# Mutational analysis of a nanobody designed against ribosomal protein uL30

Target, large ribosomal subunit protein uL30 of Methanococcus maripaludis: MAYAVVRVRGSVGVRGDIADTMKMLRLHRVNHCVIIPDTEHYTGMIKKVKDYVTYGEIDKDTLVALILKRGRLPGNKRLSEELVKELTELPVEELAEKVIAGEIKIKDTPIKPVFRLHPPRKGYDRAGVKKGFSIGGALGYRSGKINDLLNKMM

Starting nanobody (VHH): QLQLVESGGGLVQAGGSLRLSCTASGSTHRMGWFRQGPGKEREFVASIEVFLGITYYVDSVKGRFTISRDNAKNTLYLQMNSLKSEDTAVYYCAALARYSYSDEIHWGKGTRVTVSS

Folding the sequences together gives this model.
């Protein structure tokens, strides 16, 4: 499986080691999103930056939408279903399945490994009445709810 | 549909210990405990999330209660030490389903804990 990681907090007051990890993840700006495989290496990086990001398991439909709407090639060129198939030799749905399965990494395709997203419609989540339990606020692990957030940011 | 079954409640003397368990019927990404004392609203006690194992506690139980999870058994535990009369409540297991787009909280039926002096 794969995780989508969205940067929520900016750079003010960020310790150097956290900033370095953000750079290694390619999370240079707020509202940037990366897709990472489920490995100890990447999980360790997420742990380092946990107070600056939100993340969860991305599903196929969301990843397809993300690739087609916000995916970019060198020169900031947009993608289409036809262009994805030409460049990767896979339909976009199959490419997304293989990325989620860990069989293909986006960085190993011509597609830029960072998705630049809009701020979410209606903003990021705010703390609810059950702050210690619910996914209140903008940060942290949200499992499948990451897909709801991404759809608001495309 | 996600189902939660609590166990381990009972009567215990002040200063004693008790361990609650909750087994989930499906995959969860966050589990926790709430409690409701007589005439009071249900309040948060502790939670744990599955990705990093990050735990949260209400201040009144810090240092006395320990939340943990056995991922293989899909089972949540609450170790309650140094129990006080104010810990008397029905304790409810709560969970968020993994991979869900929803914030829907799934609740157990509760297990009663009574702390006597």
């Amino acid at each position: 499986m794969a995780y989508a990681v969205v940067r929520v907090r900016g750079s003010v007051g960020v310790r150097g080691d956290i900033a370095d990890t953000m750079k290694m993840l390619r999370l240079h700006r707020v509202n940037h999103c990366v897709i990472i495989p489920d490995t100890e290496h990447y999980t360790g990086m997420i742990k380092k930056v946990k107070d600056y990001v939100t993340y969860g398991e991305i599903d196929k439909d969301t990843l397809v939408a993300l690739i087609l709407k916000r995916g970019r090639l060198p020169g900031n060129k947009r993608l289409s279903e036809e262009l994805v198939k030409e460049l990767t030799e896979l339909p976009v749905e199959e490419l997304a399945e293989k990325v989620i399965a860990g069989e293909i990494k986006i960085k190993d395709t011509p597609i830029k490994p960072v998705f630049r997203l809009h701020p979410p419609r209606k903003g990021y989540d705010r703390a609810g009445v059950k702050k210690g339990f619910s996914i209140g606020g903008a940060l942290g692990y949200r499992s499948g709810k990451i897909n709801d957030l991404l759809n608001k940011m495309m | 549909q996600l189902q939660l079954v609590e166990s381990g409640g009972g009567l215990v003397q002040a200063g004693g210990s008790l361990r609650l368990s909750c087994t989930a019927s499906g995959s969860t990404h966050r589990m926790g405990w709430f409690r409701q004392g007589p005439g009071k609203e249900r309040e948060f006690v502790a939670s744990i999330e599955v990705f990093l194992g990050i735990t949260y506690y209400v201040d009144s139980v810090k240092g006395r209660f320990t939340i943990s999870r056995d991922n293989a058994k899909n089972t949540l535990y609450l170790q309650m030490n140094s129990l006080k009369s104010e810990d008397t409540a029905v304790y409810y297991c709560a969970a968020l389903a993994r991979y869900s787009y929803s914030d829907e909280i799934h609740w157990g039926k509760g297990t009663r804990v009574t702390v006597s002096s």

The site comprised loops bearing target F133, Y141 and S143, strands bearing target Y3, Y55 and E57, and a helical patch around target T43, I46 and K47. Initially, binder F34, F44, A94, L96 and I105 surrounded target F133, binder F51 and L52 reached the helical patch, and binder residues 98–101 ran alongside target E57, S143 and K145.

All structures and outcomes were computed, so statements about binding describe predicted interface quality and have not been tested by experiment. Each mutant was built on the best design so far, termed the incumbent, and compared with it. Numbering is sequential along each chain, with no antibody scheme, and residues belong to the binder unless marked as the target's.

## 1. H29→G, R30→E, E49→I, R98→P

The outcome of H29→G, R30→E, E49→I and R98→P was a predicted gain in binding. The pose shifted, and G29 gave up most of the histidine's contact, while E30 and I49 settled against target Y141. E30 kept the hydrogen bond to the backbone of target F133. P98 lay against target M1 and E57, without the arginine's salt bridge to the latter. Closer nonpolar contact may have outweighed that loss, although no mutation could be credited individually. This mutant became the incumbent.

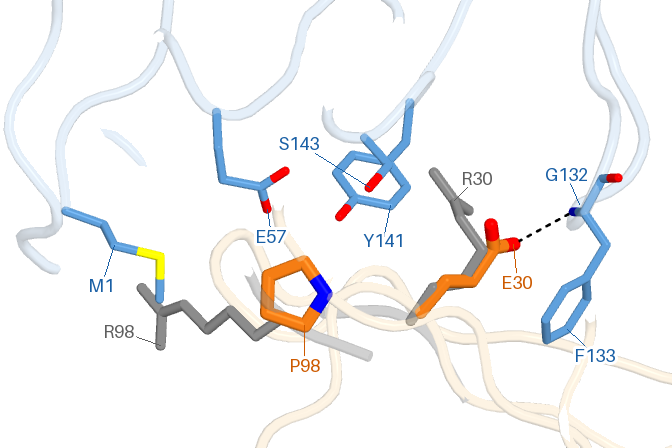
R30→E and R98→P near target M1, E57, F133 and Y141, with the old binder superposed on the new pose (old side chains gray, new orange, target blue). The close-ups each come from a single predicted structure, whose polar contacts are dashed; the text goes by what most predictions agree on, which may be fewer bonds.

## 2. L96→I, A97→P

With L96→I and A97→P, modelled binding got slightly better. I96 retained contact with target F133 but left target Y141 and S143, and P97 preserved the backbone hydrogen bond to target S143. The contacts did not explain the gain, though proline may have stiffened the loop. Both mutations were carried forward.

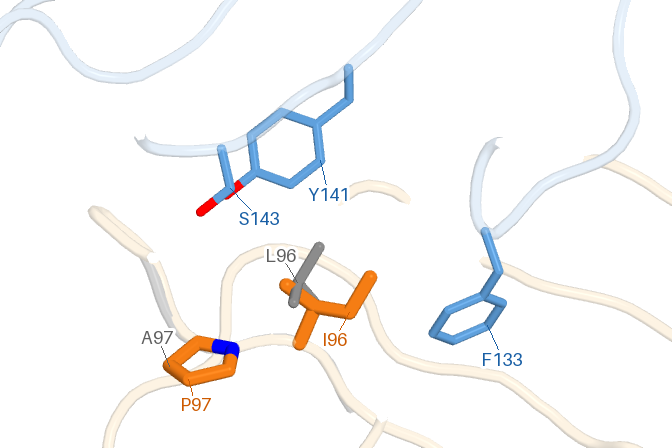
L96→I and A97→P beside target F133, Y141 and S143.

## 3. G29→V

Following G29→V, the target was predicted to be bound far worse than by the incumbent. G29 had only grazed target Y141, yet the mutant could not be placed reliably on the target. A β-branched side chain may have crowded the interface or disfavored a backbone conformation open to glycine. G29 was retained.

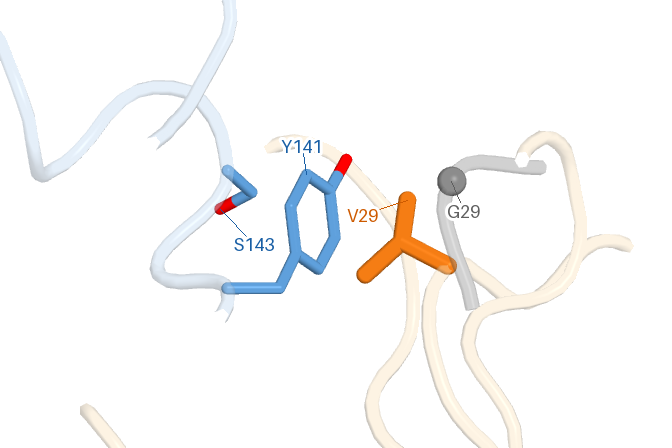
G29→V beside target Y141 and S143.

## 4. G29→H, E30→R, P97→A, P98→R

The reversions G29→H, E30→R, P97→A and P98→R severely hurt predicted binding and were discarded. In the incumbent, E30 had met target G132, F133 and Y141, and P98 had met target E57; the mutant gave no dependable pose. Removing the glycine and both prolines may have altered the loop shapes, although all four restored residues had been accommodated in the starting design.

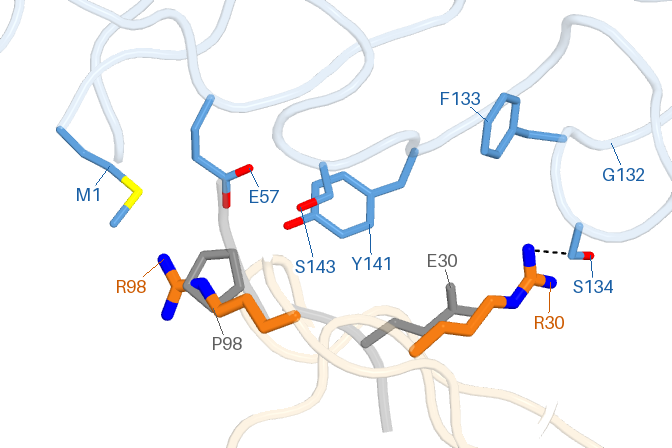
E30→R and P98→R with target M1, E57, F133 and Y141.

## 5. I49→E, I96→L, P98→R, Y99→G

After I49→E, I96→L, P98→R and Y99→G, the nanobody was expected to bind more weakly, and the incumbent stood. E49 hydrogen-bonded to target Y55 in place of the contact with target Y141, and R98 formed salt bridges with target D38 and E57. G99 kept its backbone hydrogen bonds but lacked the tyrosine's contacts with target M1, I58 and D59. The new polar interactions apparently did not offset what was removed.

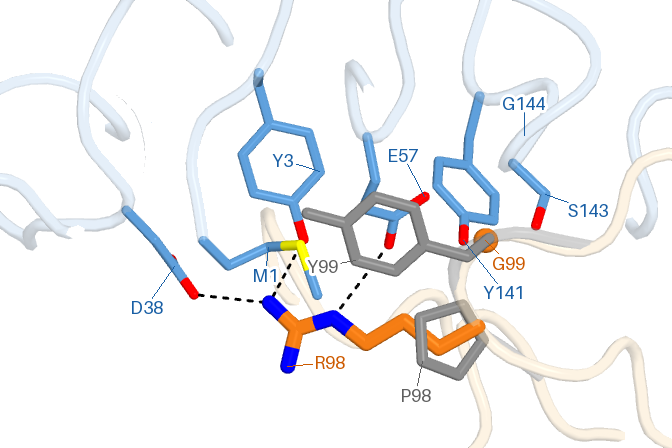
Y99→G and P98→R with target M1, Y3, D38, E57 and S143.

## 6. L52→H, I54→W, Y99→R, S100→Q

The predictions placed L52→H, I54→W, Y99→R and S100→Q far below the incumbent, which was kept. No credible pose emerged. L52 and I54 had covered the target's helical patch, while Y99 and S100 had hydrogen-bonded through their backbones to target E57 and residues 143–145. Changes in bulk and polarity plausibly disturbed either region or both.

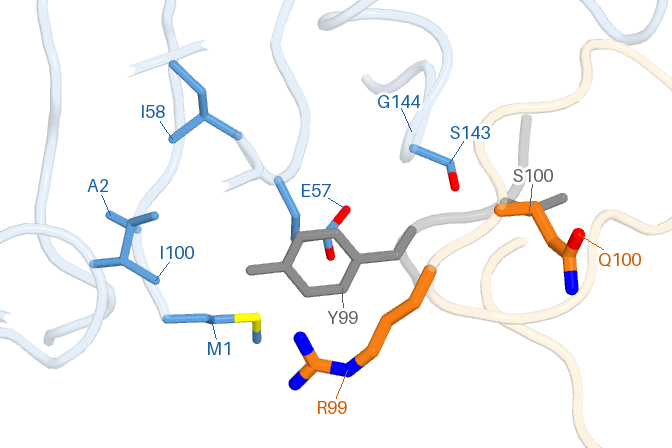
Y99→R and S100→Q near target E57, I58, S143 and G144.

## 7. A94→I

The outcome of A94→I was no real change in computed binding. Alanine had touched target F133, whereas isoleucine made no persistent contact. E30 and F34 also lost that ring, perhaps compensated by a hydrogen bond from E30 to target S134 and contact between I49 and target Y55. The mutation was not adopted.

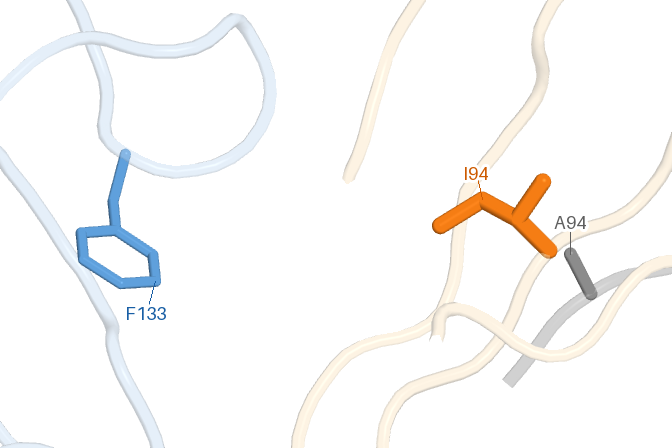
A94→I beside target F133.

## 8. E30→R, Y99→N

With E30→R and Y99→N, predicted binding stayed where it was, as did the incumbent. R30 still engaged target F133 and Y141. N99 lost the tyrosine's contacts with target M1, I58 and D59 but maintained the backbone hydrogen bonds to target E57 and S143, suggesting that the aromatic ring was dispensable here.

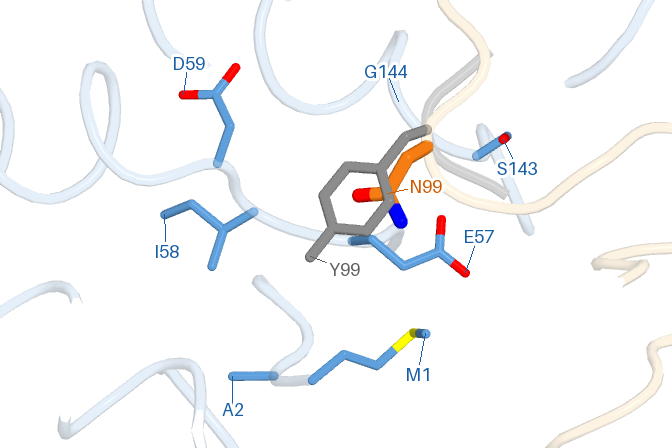
Y99→N with target M1, E57, I58, D59 and S143.

## 9. I105→V

Following I105→V, the target was predicted to be bound about as well as by the incumbent. Valine still reached target F133 despite being one carbon shorter, so either aliphatic residue appeared sufficient. Elsewhere, E30 gained a salt bridge with target K130 and F44 lost target F133. I105 was retained.

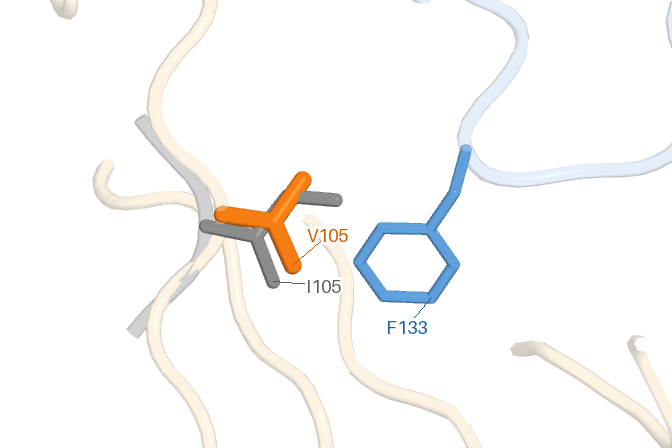
I105→V beside target F133.

## 10. E30→R

E30→R alone was neutral for modelled binding and was not carried forward. Like glutamate, arginine lay against target F133 and Y141 and hydrogen-bonded to the backbone of the former, although contact with target G132 lapsed. Tolerance of the charge reversal suggested that side-chain packing mattered more than charge at this position.

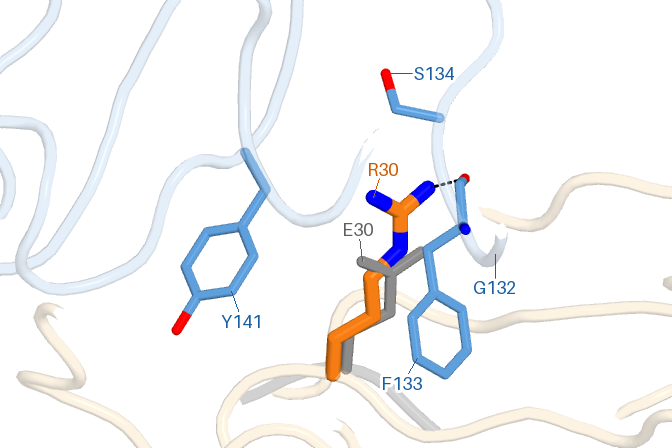
E30→R with target G132, F133, S134 and Y141.

## 11. I54→L

After I54→L, the nanobody was predicted to bind more strongly. Isoleucine had touched target K47 and K50; leucine kept only the latter, but L52 now rested against target K47, and F51 exchanged target D38 for target Y55. Moving the side-chain branch point may have let the whole hydrophobic loop seat better on the tyrosine ring and the aliphatic stems of the lysines. This mutant became the incumbent.

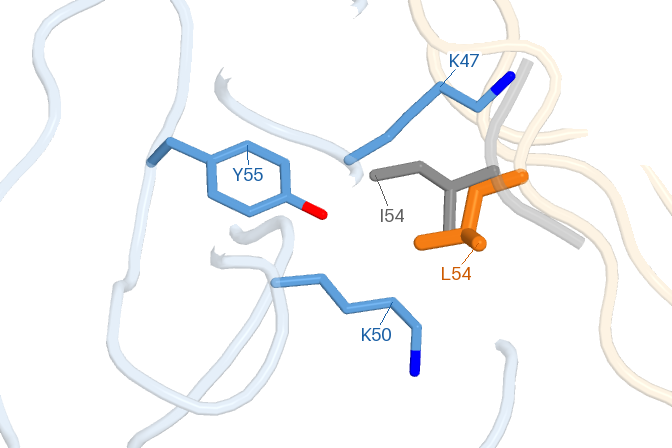
I54→L with target K47, K50 and Y55.

## 12. I96→L

The predictions placed I96→L level with the incumbent, which was retained. Leucine maintained contact with target F133 and added target S143 without evident benefit. Either isomer seemed to provide a suitable nonpolar surface for the ring.

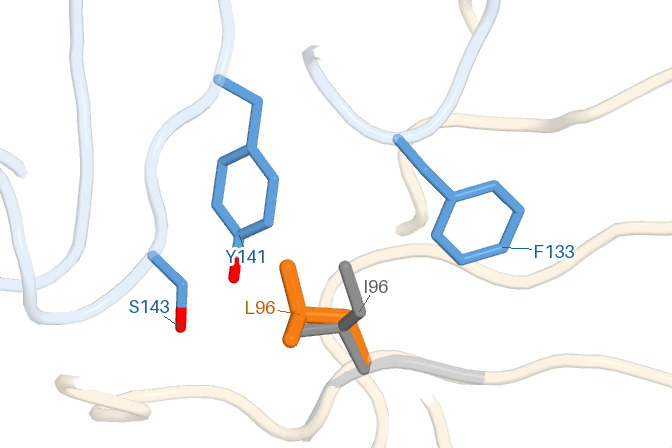
I96→L beside target F133, Y141 and S143.

## 13. I49→A, L52→D

The outcome of I49→A and L52→D was a predicted loss of binding, and neither was kept. A49 only brushed target Y141. D52 hydrogen-bonded to target Y55 but abandoned the leucine's contacts with target T43, I46 and K47. A short carboxylate probably suited this largely nonpolar surface poorly, although the two mutations were not separated.

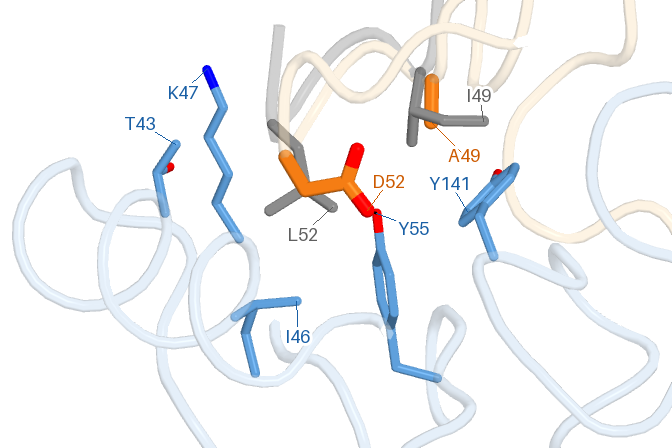
L52→D and I49→A with target T43, I46, K47, Y55 and Y141.

## 14. M31→V, I49→L, A94→K, Y99→K

With M31→V, I49→L, A94→K and Y99→K, computed binding got far worse, and the incumbent stood. In a shifted pose, L49 additionally reached target Y3 and Y55, and K99 preserved its backbone hydrogen bonds. However, V31 had no lasting contact, and E30, F34 and residue 94 all lost target F133. A long, charged side chain at position 94 may have displaced that ring from its pocket, but this mutation was not examined alone.

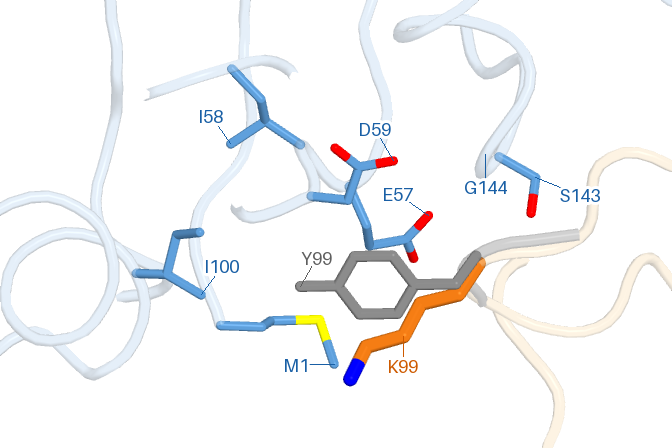
Y99→K with target M1, E57, D59 and S143.

## 15. Y56→K, S102→W

Following Y56→K and S102→W, the target was expected to be bound about as well as before. K56 reached target I135, where tyrosine had only skimmed target G132, while W102, like serine, scarcely met target K145. Both positions appeared peripheral. Elsewhere, E41 gained a salt bridge with target K131, and S47 and I105 lost target F133. Neither mutation was adopted.

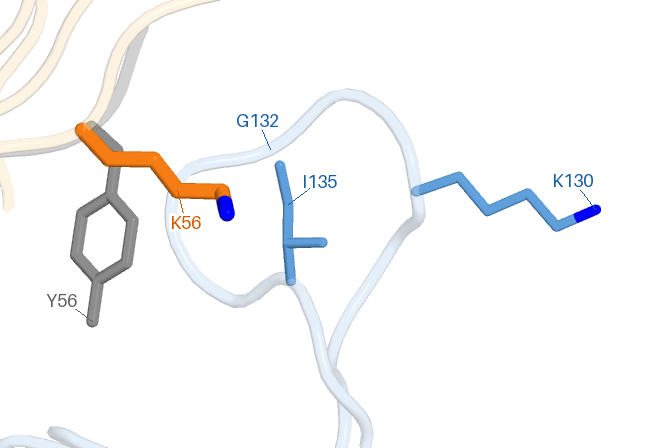
Y56→K near target K130, G132 and I135.

## 16. E30→R, I49→E, I96→L, P97→A

Together, E30→R, I49→E, I96→L and P97→A were neutral for predicted binding, leaving the incumbent in place. R30 and L96 contacted target F133, E49 traded target Y141 for a hydrogen bond to target Y55, and A97 kept the backbone bond to target S143. Tolerance of these reversions pointed indirectly to positions 29 and 98 in mutant 4, and 98 and 99 in mutant 5, although the backgrounds differed.

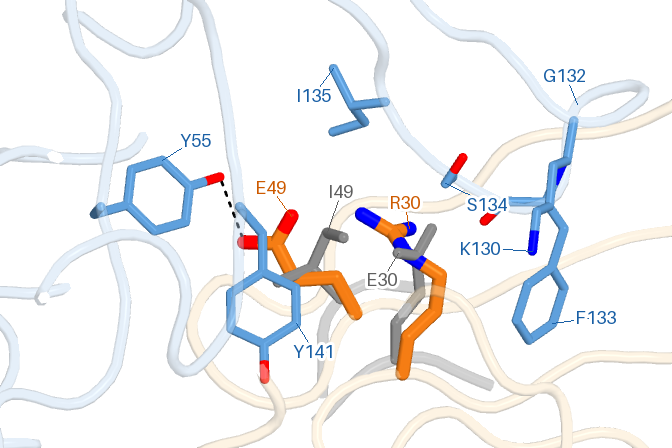
E30→R and I49→E with target Y55, F133, S134, I135 and Y141.

## 17. E30→K, I49→V

After E30→K and I49→V, the nanobody was modelled to bind about as strongly as before. K30 reproduced the contacts with target F133 and Y141, and V49 still met target Y141, consistent with both positions accepting several side chains. The incumbent was unchanged.

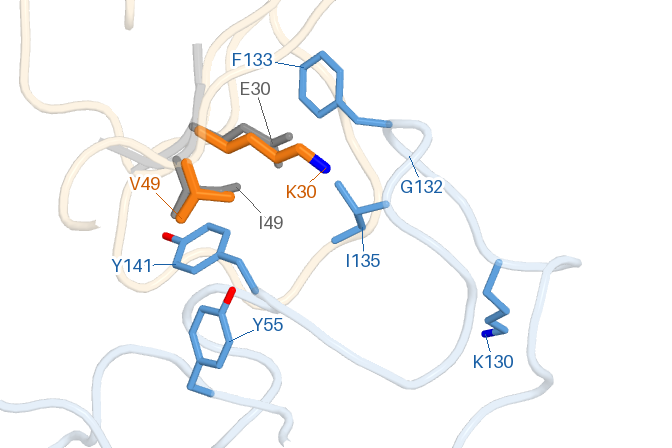
E30→K and I49→V with target Y55, F133 and Y141.

## 18. G29→V, P98→S, Y99→Q, Y101→T

The predictions placed G29→V, P98→S, Y99→Q and Y101→T far below the incumbent, and the mutant was discarded. No reliable pose was obtained. Previously, P98 and Y99 had covered target M1 and E57, and Y101 had hydrogen-bonded to target D59. Because G29→V alone had produced a similar result, little could be inferred about the other three mutations.

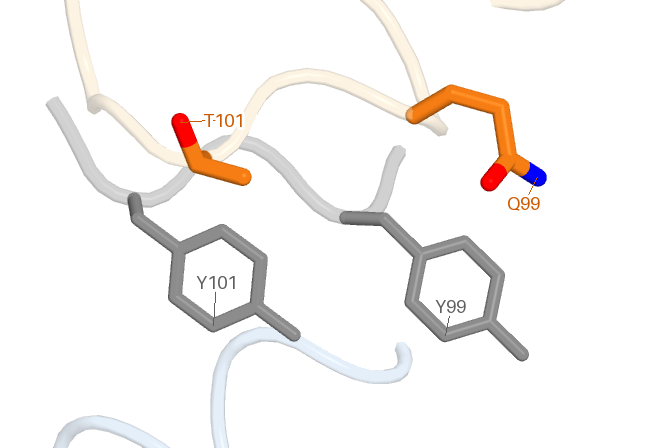
Y99→Q and Y101→T, with the old binder superposed on the new pose and no target residue close enough to draw.

## Final design and target preferences

The best design overall was mutant 11: QLQLVESGGGLVQAGGSLRLSCTASGSTGEMGWFRQGPGKEREFVASIIVFLGLTYYVDSVKGRFTISRDNAKNTLYLQMNSLKSEDTAVYYCAAIPPYSYSDEIHWGKGTRVTVSS

It carried H29→G, R30→E, E49→I, I54→L, L96→I, A97→P and R98→P. Its interface was confidently modelled, and its predicted binding was far better than that of the starting nanobody.

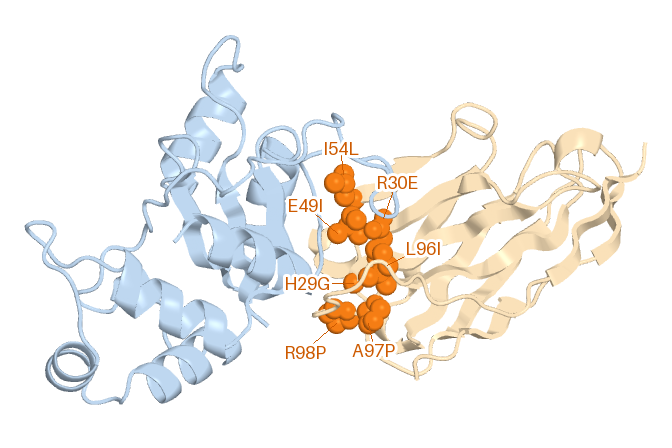
The final complex, with the target pale blue, the binder pale orange and side chains differing from the start as orange spheres.

The predictions favored a binder that held three regions together. Target F133 sat in a largely nonpolar pocket including F34, A94, I96 and I105, where aliphatic exchanges were tolerated. The target's helical patch and target Y55 suited hydrophobic F51, L52 and L54, with leucine at 54 the only gain traced to a single mutation. Finally, residues 97–100 made backbone hydrogen bonds to target E57 and target residues 143–145, with proline at 98 in every improved design and tyrosine or asparagine acceptable at 99.

Beside target Y141, the predictions favored glycine at 29, accepted long side chains of either charge at 30, and tolerated isoleucine, valine or glutamate at 49. They argued most directly against valine at 29. Aspartate at 52, lysine at 94, replacement of P98 and simultaneous remodelling of both the 52–54 and 99–100 segments were also disfavored, on the evidence of combined mutations only. Overall, the predictions appeared to reward nonpolar fit and preserved loop geometry more than additional salt bridges.